Editing a nanobody against holo-[acyl-carrier-protein] synthase

A surface that offers little besides alanines, exposed backbone and a few charged side chains is an awkward thing to hold. A binder must find nonpolar contact on small groups while satisfying any polar atoms it covers. That was the problem on bacterial holo-[acyl-carrier-protein] synthase, at a site made of a helix and its neighbouring loops and strands. Nothing was assayed: all structures and effects on binding were computed.

The target sequence was: MAVVALGMDLTRIDRLQATMDRRGQRFLDRIFTAGEQAYCERRAARRATHYAGRFAVKEAVMKVLGTGWRRGVRWVDIEVTREPGQAPQVSLHGRCAEIAAERGIARIHITITHDDPLAAAVAVGESA

The starting nanobody was: EVQLVESGGGLVQAGGSLRLSCVASGITIKNDVLAWYRQPPGNERDWVATISERRARYADSVKGRFTVSRDNAKNTLYLQMNSLEPEDTATYYCWDVQKQIWGQGTLVTVSS

Predicted starting complex, target first:
């Protein structure tokens, strides 16, 4: 097993909040899965922070995959999940999972942190 | 316990056909992105084919000759290999991309 790709992203929490407020639910549905939204909405006091972290993960993972945002690649196909008591994890679906398969990326590890005004994520792609 | 088990490999003459199976236990492969890889003797693993819910993609070297499919009721992934060439000789592995699980491999040998 070897590291074959890295990705990192910084997301301005205030800018994401402004976009969510301006664009409303249609924006949220385009970027975040129902599960991600449920997680973030249950945490109202830091709602925007949690959304920004997940947004940063999706950008960081896209850099690991190396294809950029193009036709067939959807934000919702990179899903952040978190089991109680566990670190956050990423699941790939649709075209993103196909790309990972074609490129031999067997695992993607993530971590998320935040310190106002930024949320940050790192993603590490590991070979089979 | 969770595993993927490949079968159907063997010795076949060039121009022949084989069908590989990959049976999952302990997990459900329904709706997962699944892939076939192969490792020729003395070489690295190469991507062969990927199947998602309604879409299959193939490496250029096998396109038109190989077909990937799945049977969700049997929890099984298949690879139909036609018009086999000696260059197709390899150990074939199945892989569940979402669950990050590899099978043990099945050897395919294509003789001249």
């Amino acid at each position: 097993m070897a590291v074959v790709a890295l990705g990192m992203d910084l997301t301005r929490i205030d800018r994401l909040q402004a976009t969510m407020d301006r664009r409303g639910q249609r924006f949220l549905d385009r970027i975040f899965t129902a599960g991600e939204q449920a997680y973030c909405e249950r945490r109202a006091a830091r709602r925007a922070t949690h959304y920004a972290g997940r947004f940063a993960v999706k950008e960081a993972v896209m850099k690991v995959l190396g294809t950029g945002w193009r036709r067939g690649v959807r934000w919702v196909d990179i899903e952040v999940t978190r089991e109680p008591g566990q670190a956050p994890q990423v699941s790939l679906h649709g075209r993103c999972a196909e790309i990972a398969a074609e490129r031999g990326i067997a695992r993607i590890h993530i971590t998320i942190t935040h310190d106002d005004p930024l949320a940050a994520a790192v993603a590490v792609g590991e070979s089979a | 316990e969770v595993q993927l088990v490949e079968s159907g490999g063997g010795l076949v003459q060039a121009g022949g056909s084989l069908r590989l199976s990959c049976v999952a236990s302990g997990i459900t492969i329904k709706n997962d992105v699944l892939a076939w890889y192969r490792q020729p003797p003395g070489n690295e693993r190469d991507w062969v084919a990927t199947i998602s819910e309604r879409r299959a993609r193939y490496a250029d070297s096998v396109k038109g000759r190989f077909t990937v499919s799945r049977d969700n009721a049997k929890n099984t992934l298949y690879l139909q290999m036609n018009s086999l060439e000696p260059e197709d000789t390899a150990t074939y592995y199945c892989w569940d991309v979402q669950k990050q699980i590899w099978g043990q491999g099945t050897l395919v040998t294509v003789s001249s």

Residues are numbered sequentially along each chain, without an antibody numbering scheme. At the start, the binder's CDR2 faced target Arg95, Glu98 and Glu102. Framework Tyr37 hydrogen-bonded to the backbone of target Ala101 and Gly104, and CDR3 reached from the helix to target Leu92, Ala106 and Arg107. Each design was compared with the template, meaning the best design up to that point.

With p.Ser52Asn in CDR2, predicted binding weakened relative to the template. The serine had hydrogen-bonded to target Glu98 and rested against it. Asparagine can also donate hydrogen bonds, but no reliable pose emerged to show what it did instead.

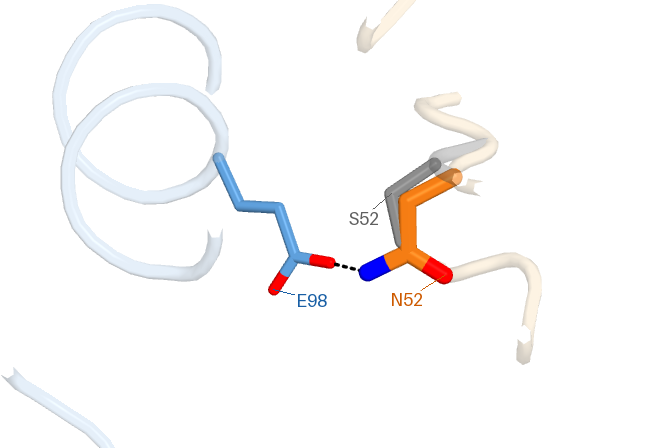
The site of p.Ser52Asn beside target Glu98, with the old side chain gray, the new one orange and target residues blue. In every panel, a dashed line is a polar contact in that particular model; the description keeps to bonds found in a majority of the models.

Grafting p.Val33Leu and p.Ser52Gly onto the template left its predicted grip about the same. In CDR1, leucine covered target Ala97 and Glu98 as valine had. Glycine gave up the Glu98 hydrogen bond, and binder Thr50, Trp95 and Val97 lost some packing. The serine's bond therefore seemed dispensable, at least alongside the leucine.

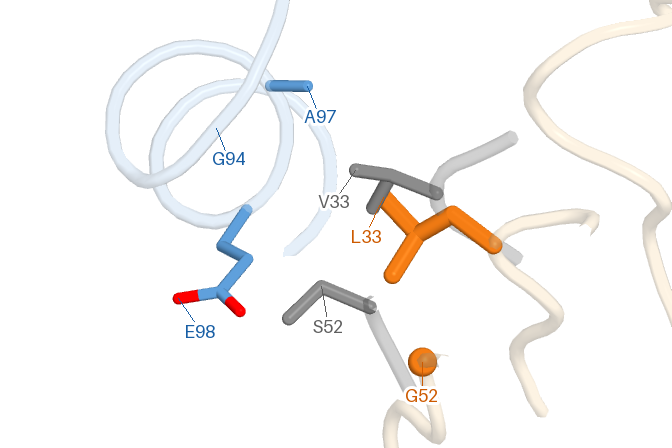
The edits p.Val33Leu and p.Ser52Gly with target Gly94, Ala97 and Glu98.

Once p.Gln100Tyr went into CDR3, the template was outperformed as a predicted binder. Both side chains lay against target Ala106 and Arg107, and binder Gln98 now touched target Ala97. A rigid ring may have covered this strand better than a flexible amide did. This design became the template.

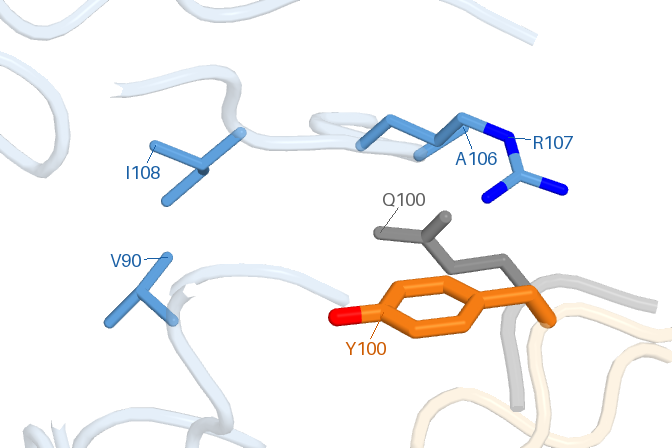
The edit p.Gln100Tyr with target Val90, Ala106, Arg107 and Ile108.

As modelled, p.Arg55Ala in CDR2 made little difference to binding. The arginine had formed a salt bridge with target Glu98 while sitting near the positive target Arg95. Alanine did neither, so the lost attraction and the relieved repulsion may have cancelled.

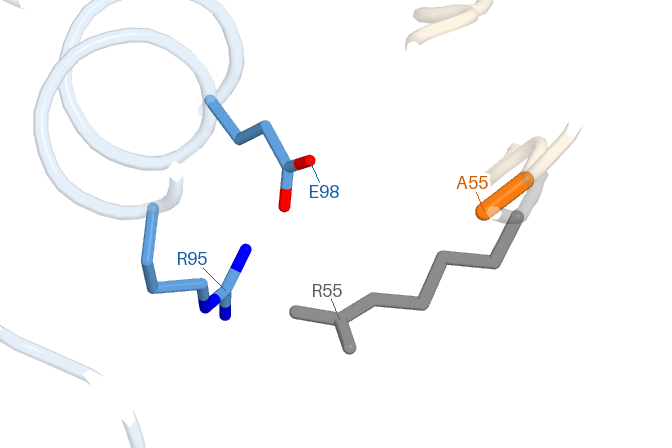
The edit p.Arg55Ala with target Arg95 and Glu98.

The design carrying p.Ser52Tyr and p.Tyr100Trp had a predicted affinity similar to the template's. Tyr52 traded the serine's hydrogen bond for packing on target Gly94 and Glu98. Trp100 kept the contacts with target Ala106 and Arg107, reached Leu92 and Ile108, and hydrogen-bonded to the Val90 backbone. Binder Val97, however, left target Ala101. Broader contact brought no net gain, and neither edit was kept.

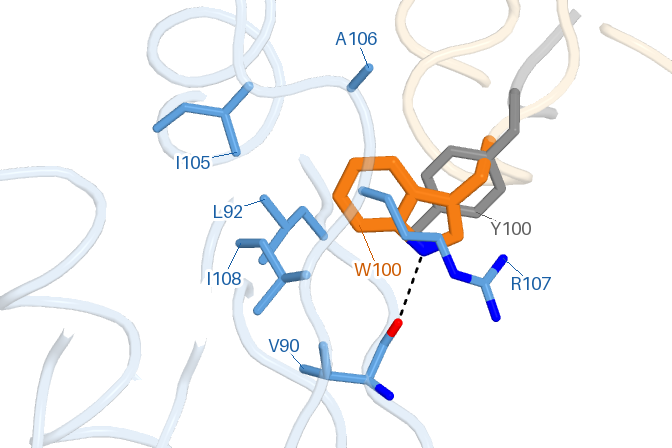
The edit p.Tyr100Trp with target Val90, Leu92, Ile105, Ala106, Arg107 and Ile108.

For p.Ala35Met in CDR1, the computed verdict was much weaker binding. The alanine had only grazed target Ala101, and the methionine design had no dependable pose. Probably the long side chain lacked room between binder and helix: a light contact need not mean an empty pocket.

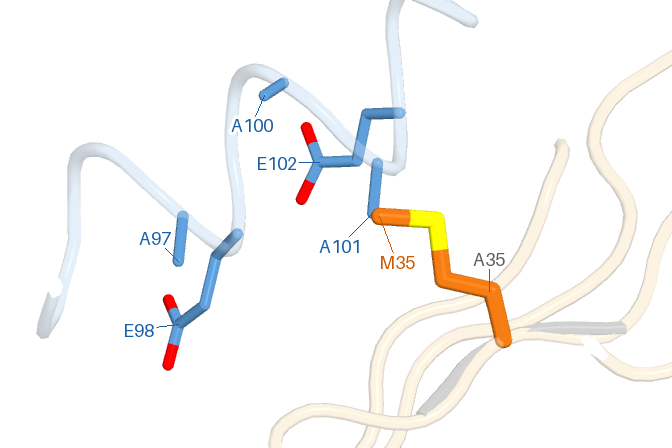
The p.Ala35Met design laid onto the template's pose, with the target helix from Ala97 to Glu102.

Introducing p.Ser52Asp greatly loosened the template's predicted grip, and the complex could not be modelled with confidence. A hydroxyl that donated a hydrogen bond to target Glu98 had become a carboxylate, which would be expected to repel it. Size alone was an unlikely cause, since tyrosine had been accommodated here.

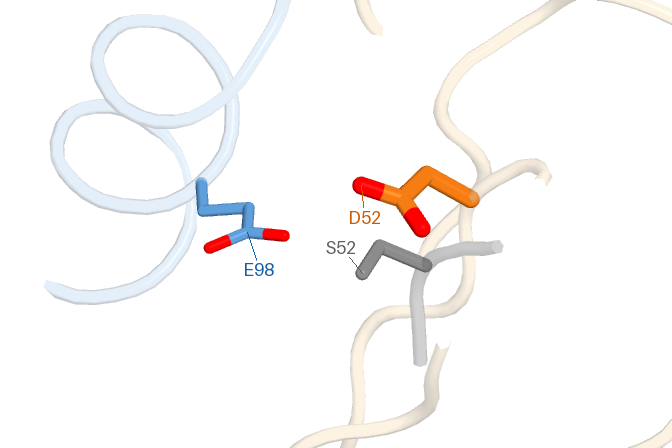
The edit p.Ser52Asp beside target Glu98.

When p.Arg54Tyr and p.Trp95Val went in together, the template was roughly matched in predicted binding. CDR2 lost the salt bridge from Arg54 to target Glu98, and CDR3 lost the tryptophan's packing on target Ala101, Ile105 and Ala106. Neither replacement made a lasting contact. Binder Trp47 gained target Ala101, while binder Tyr37 lost its bond to Gly104. These contacts did not explain why so much loss was tolerated.

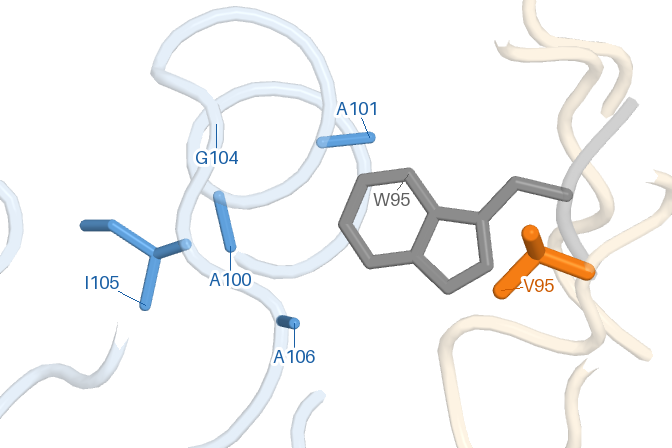
The edit p.Trp95Val with target Ala100, Ala101, Gly104, Ile105 and Ala106.

By prediction, p.Val97Leu with p.Tyr100Ile was a large loss for binding. In CDR3, the valine had sat on target Ala97 and Ala101, and the tyrosine on Ala106 and Arg107. No trustworthy pose remained. Leucine might have crowded the helix, but this design alone could not separate the two edits.

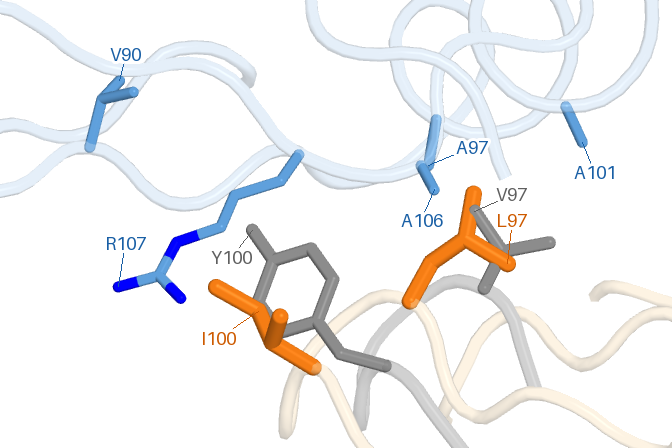
The edits p.Val97Leu and p.Tyr100Ile with target Val90, Ala97, Ala101, Ala106 and Arg107.

The p.Arg57Trp design had far lower predicted affinity than the template. This CDR2 arginine had lain along target Glu102 and formed a salt bridge with it, despite the nearby target Arg95. The tryptophan design found no convincing pose, plausibly because a bulky neutral ring could not partner the glutamate.

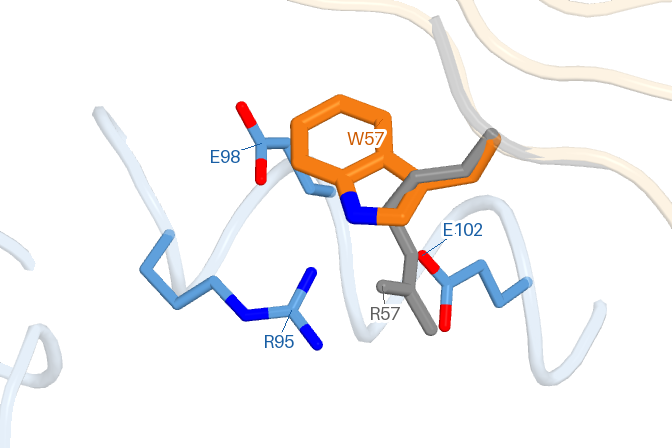
The p.Arg57Trp design laid onto the template's pose, with target Arg95, Glu98 and Glu102.

With p.Tyr100Met, modelled binding weakened. Methionine touched target Ala106 and Arg107 just as tyrosine had, and binder Trp95 added contact with target Gly104. The contacts gave no clear reason, although methionine, like the original glutamine, is flexible and may have paid more to settle into place.

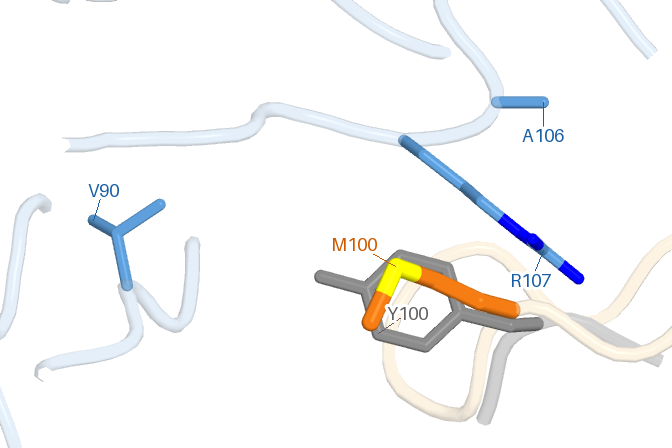
The edit p.Tyr100Met with target Val90, Ala106 and Arg107.

Placing p.Gln98Thr in CDR3 improved the predicted grip. In the template, the glutamine had merely leaned on target Ala97. Threonine hydrogen-bonded to the backbone of target Leu92, as glutamine had in the starting design, and touched His93. A shorter side chain may have held that bond more readily, outweighing the packing lost by binder Tyr37 and Ser52. This design became the template.

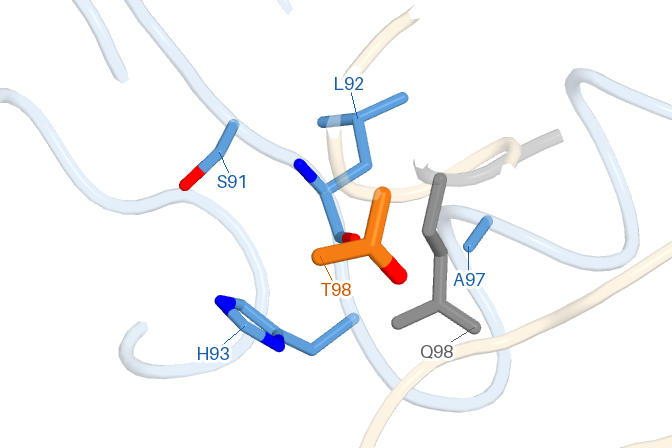
The edit p.Gln98Thr with target Ser91, Leu92, His93 and Ala97.

After p.Asp32Asn in CDR1, design and template were about equal as predicted binders. Neither residue stayed in touch with the target, so the charge probably mattered little there.

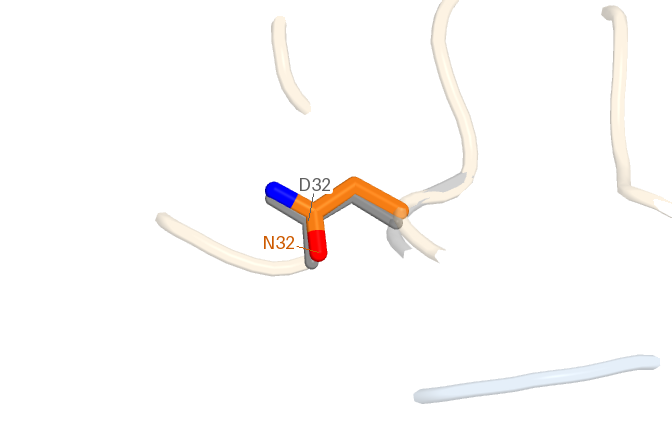
The edit p.Asp32Asn, with no target residue close enough to be drawn.

In the model, p.Tyr100Ile on its own was roughly neutral for binding. In this template, tyrosine had hydrogen-bonded to the backbone of target Val90 and contacted Val90, Ala106 and Arg107. Isoleucine kept only Arg107, while binder Val33 and Ser52 gained packing on target Gly94 and Glu98, respectively. A ring was thus not essential. Suspicion for the earlier paired loss shifted toward p.Val97Leu, although the template had since changed.

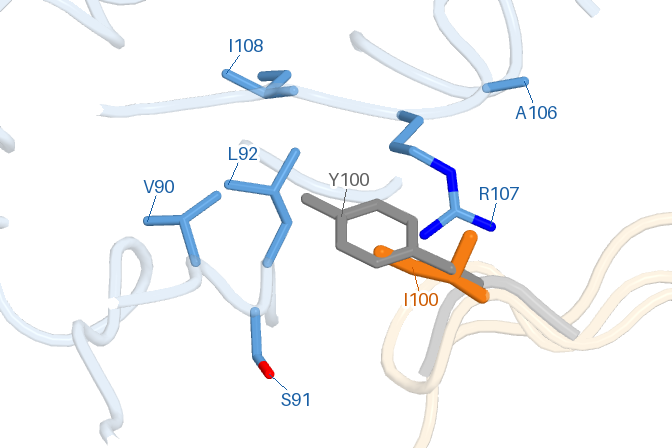
The edit p.Tyr100Ile with target Val90 to Leu92 and Ala106 to Ile108.

The p.Thr98Tyr design fell far below the template in predicted affinity. Threonine had fitted against target His93 and bonded to the Leu92 backbone, whereas tyrosine yielded no credible pose. The ring was probably too large for so close an approach to the target's main chain.

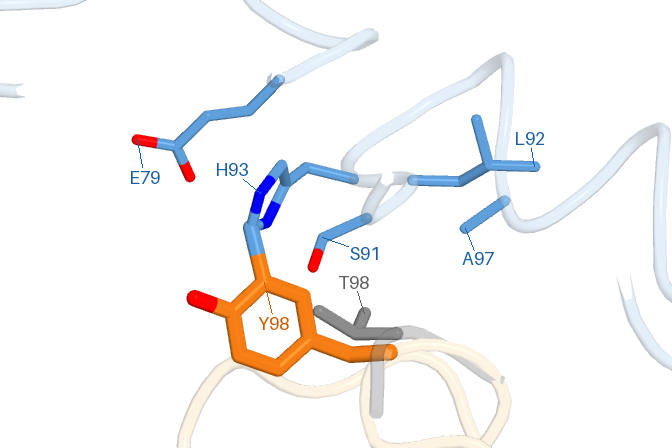
The edit p.Thr98Tyr with target Glu79, Ser91, Leu92, His93 and Ala97.

For p.Arg55Lys with p.Arg57Lys, the prediction was weaker binding. Lys55 lost the salt bridge to target Glu98 and only brushed it. Lys57 kept the bridge to target Glu102 and remained near Arg95. Since alanine had been tolerated at binder position 55, arginine's broad, multiply hydrogen-bonding tip may have mattered at 57, though that lysine was never tested alone.

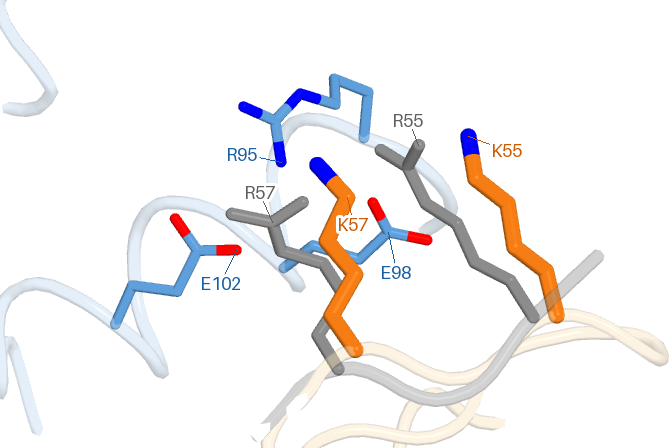
The edits p.Arg55Lys and p.Arg57Lys with target Arg95, Glu98 and Glu102.

Adding p.Thr50Asn and p.Thr98Ala greatly tightened the predicted grip. In CDR2, Thr50 had rested on target Glu98, whereas Asn50 hydrogen-bonded to Glu102. Binder Ala98 gave up threonine's contacts with target Leu92 and His93 and formed a backbone hydrogen bond with Ser91. The amide may have suited the glutamate, and the smaller side chain may have let CDR3 settle closer, but neither edit could be credited alone. Both entered the template.

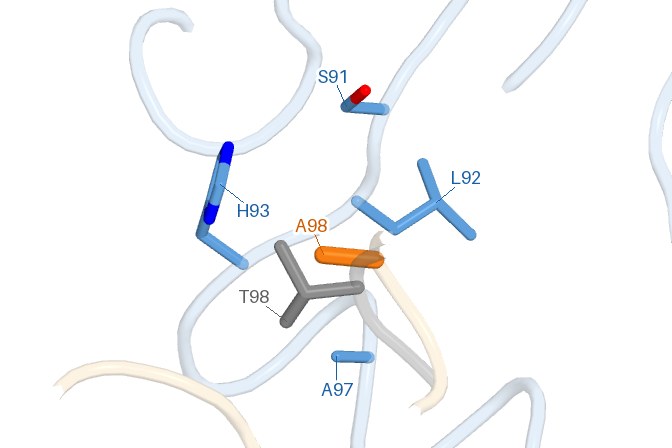
The edit p.Thr98Ala with target Ser91, Leu92, His93 and Ala97.

Once p.Tyr100Glu was made, the template was by far the better predicted binder. Glutamate formed a salt bridge with target Arg107 but lost tyrosine's contact with Ala106 and its bond to the Val90 backbone. The ion pair apparently could not repay those losses and the cost of pulling a charge out of water.

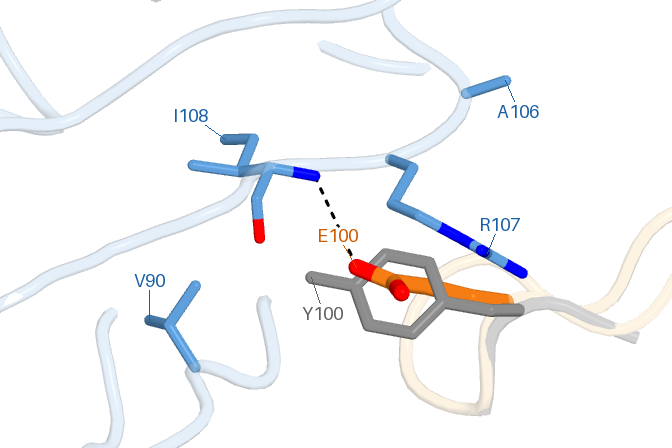
The edit p.Tyr100Glu with target Val90, Ala106, Arg107 and Ile108.

As computed, p.Tyr100Lys was a large loss for binding. Lysine kept the bond to the target Val90 backbone but no longer lay on Ala106 or Arg107, and the arginine may have repelled it. Binder Ala98 also lost its bond to target Ser91, and binder Trp95 its contact with Ile105.

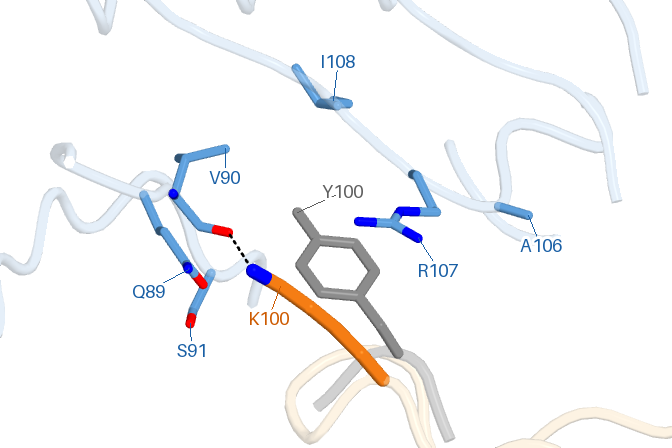
The edit p.Tyr100Lys with target Gln89 to Ser91 and Ala106 to Ile108.

The best design overall carried p.Thr50Asn, p.Gln98Ala and p.Gln100Tyr. It was predicted to bind far better than the starting nanobody, with a confidently modelled interface.

Its sequence was: EVQLVESGGGLVQAGGSLRLSCVASGITIKNDVLAWYRQPPGNERDWVANISERRARYADSVKGRFTVSRDNAKNTLYLQMNSLEPEDTATYYCWDVAKYIWGQGTLVTVSS

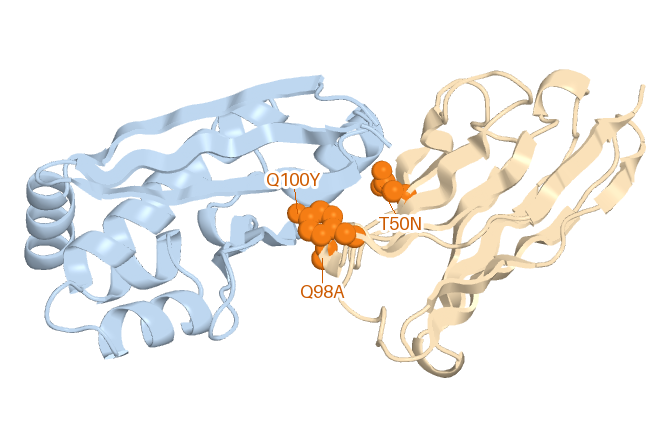
The final complex, with the target pale blue, the binder pale orange and side chains that differ from the start as orange spheres.

Along the target helix, the predictions favored hydrogen-bond donors and positive charge facing Glu102, supplied by binder Asn50 and Arg57. The partners of target Glu98 were more negotiable, although serine at binder position 52 did better than asparagine and much better than aspartate. Binder Val33, Trp47, Trp95 and Val97 covered the helix and adjoining residues, while Tyr37, never edited, bonded to exposed backbone.

On the target strands, the predictions favored a small residue at binder position 98, near Ser91 and Leu92, and an uncharged, fairly rigid one at 100, over Ala106 and Arg107. Tyrosine served there, with isoleucine comparable. They argued against bulk at binder positions 35, 98 and perhaps 97, against replacing Arg57, and against methionine or either charge at 100, even when that charge made a salt bridge.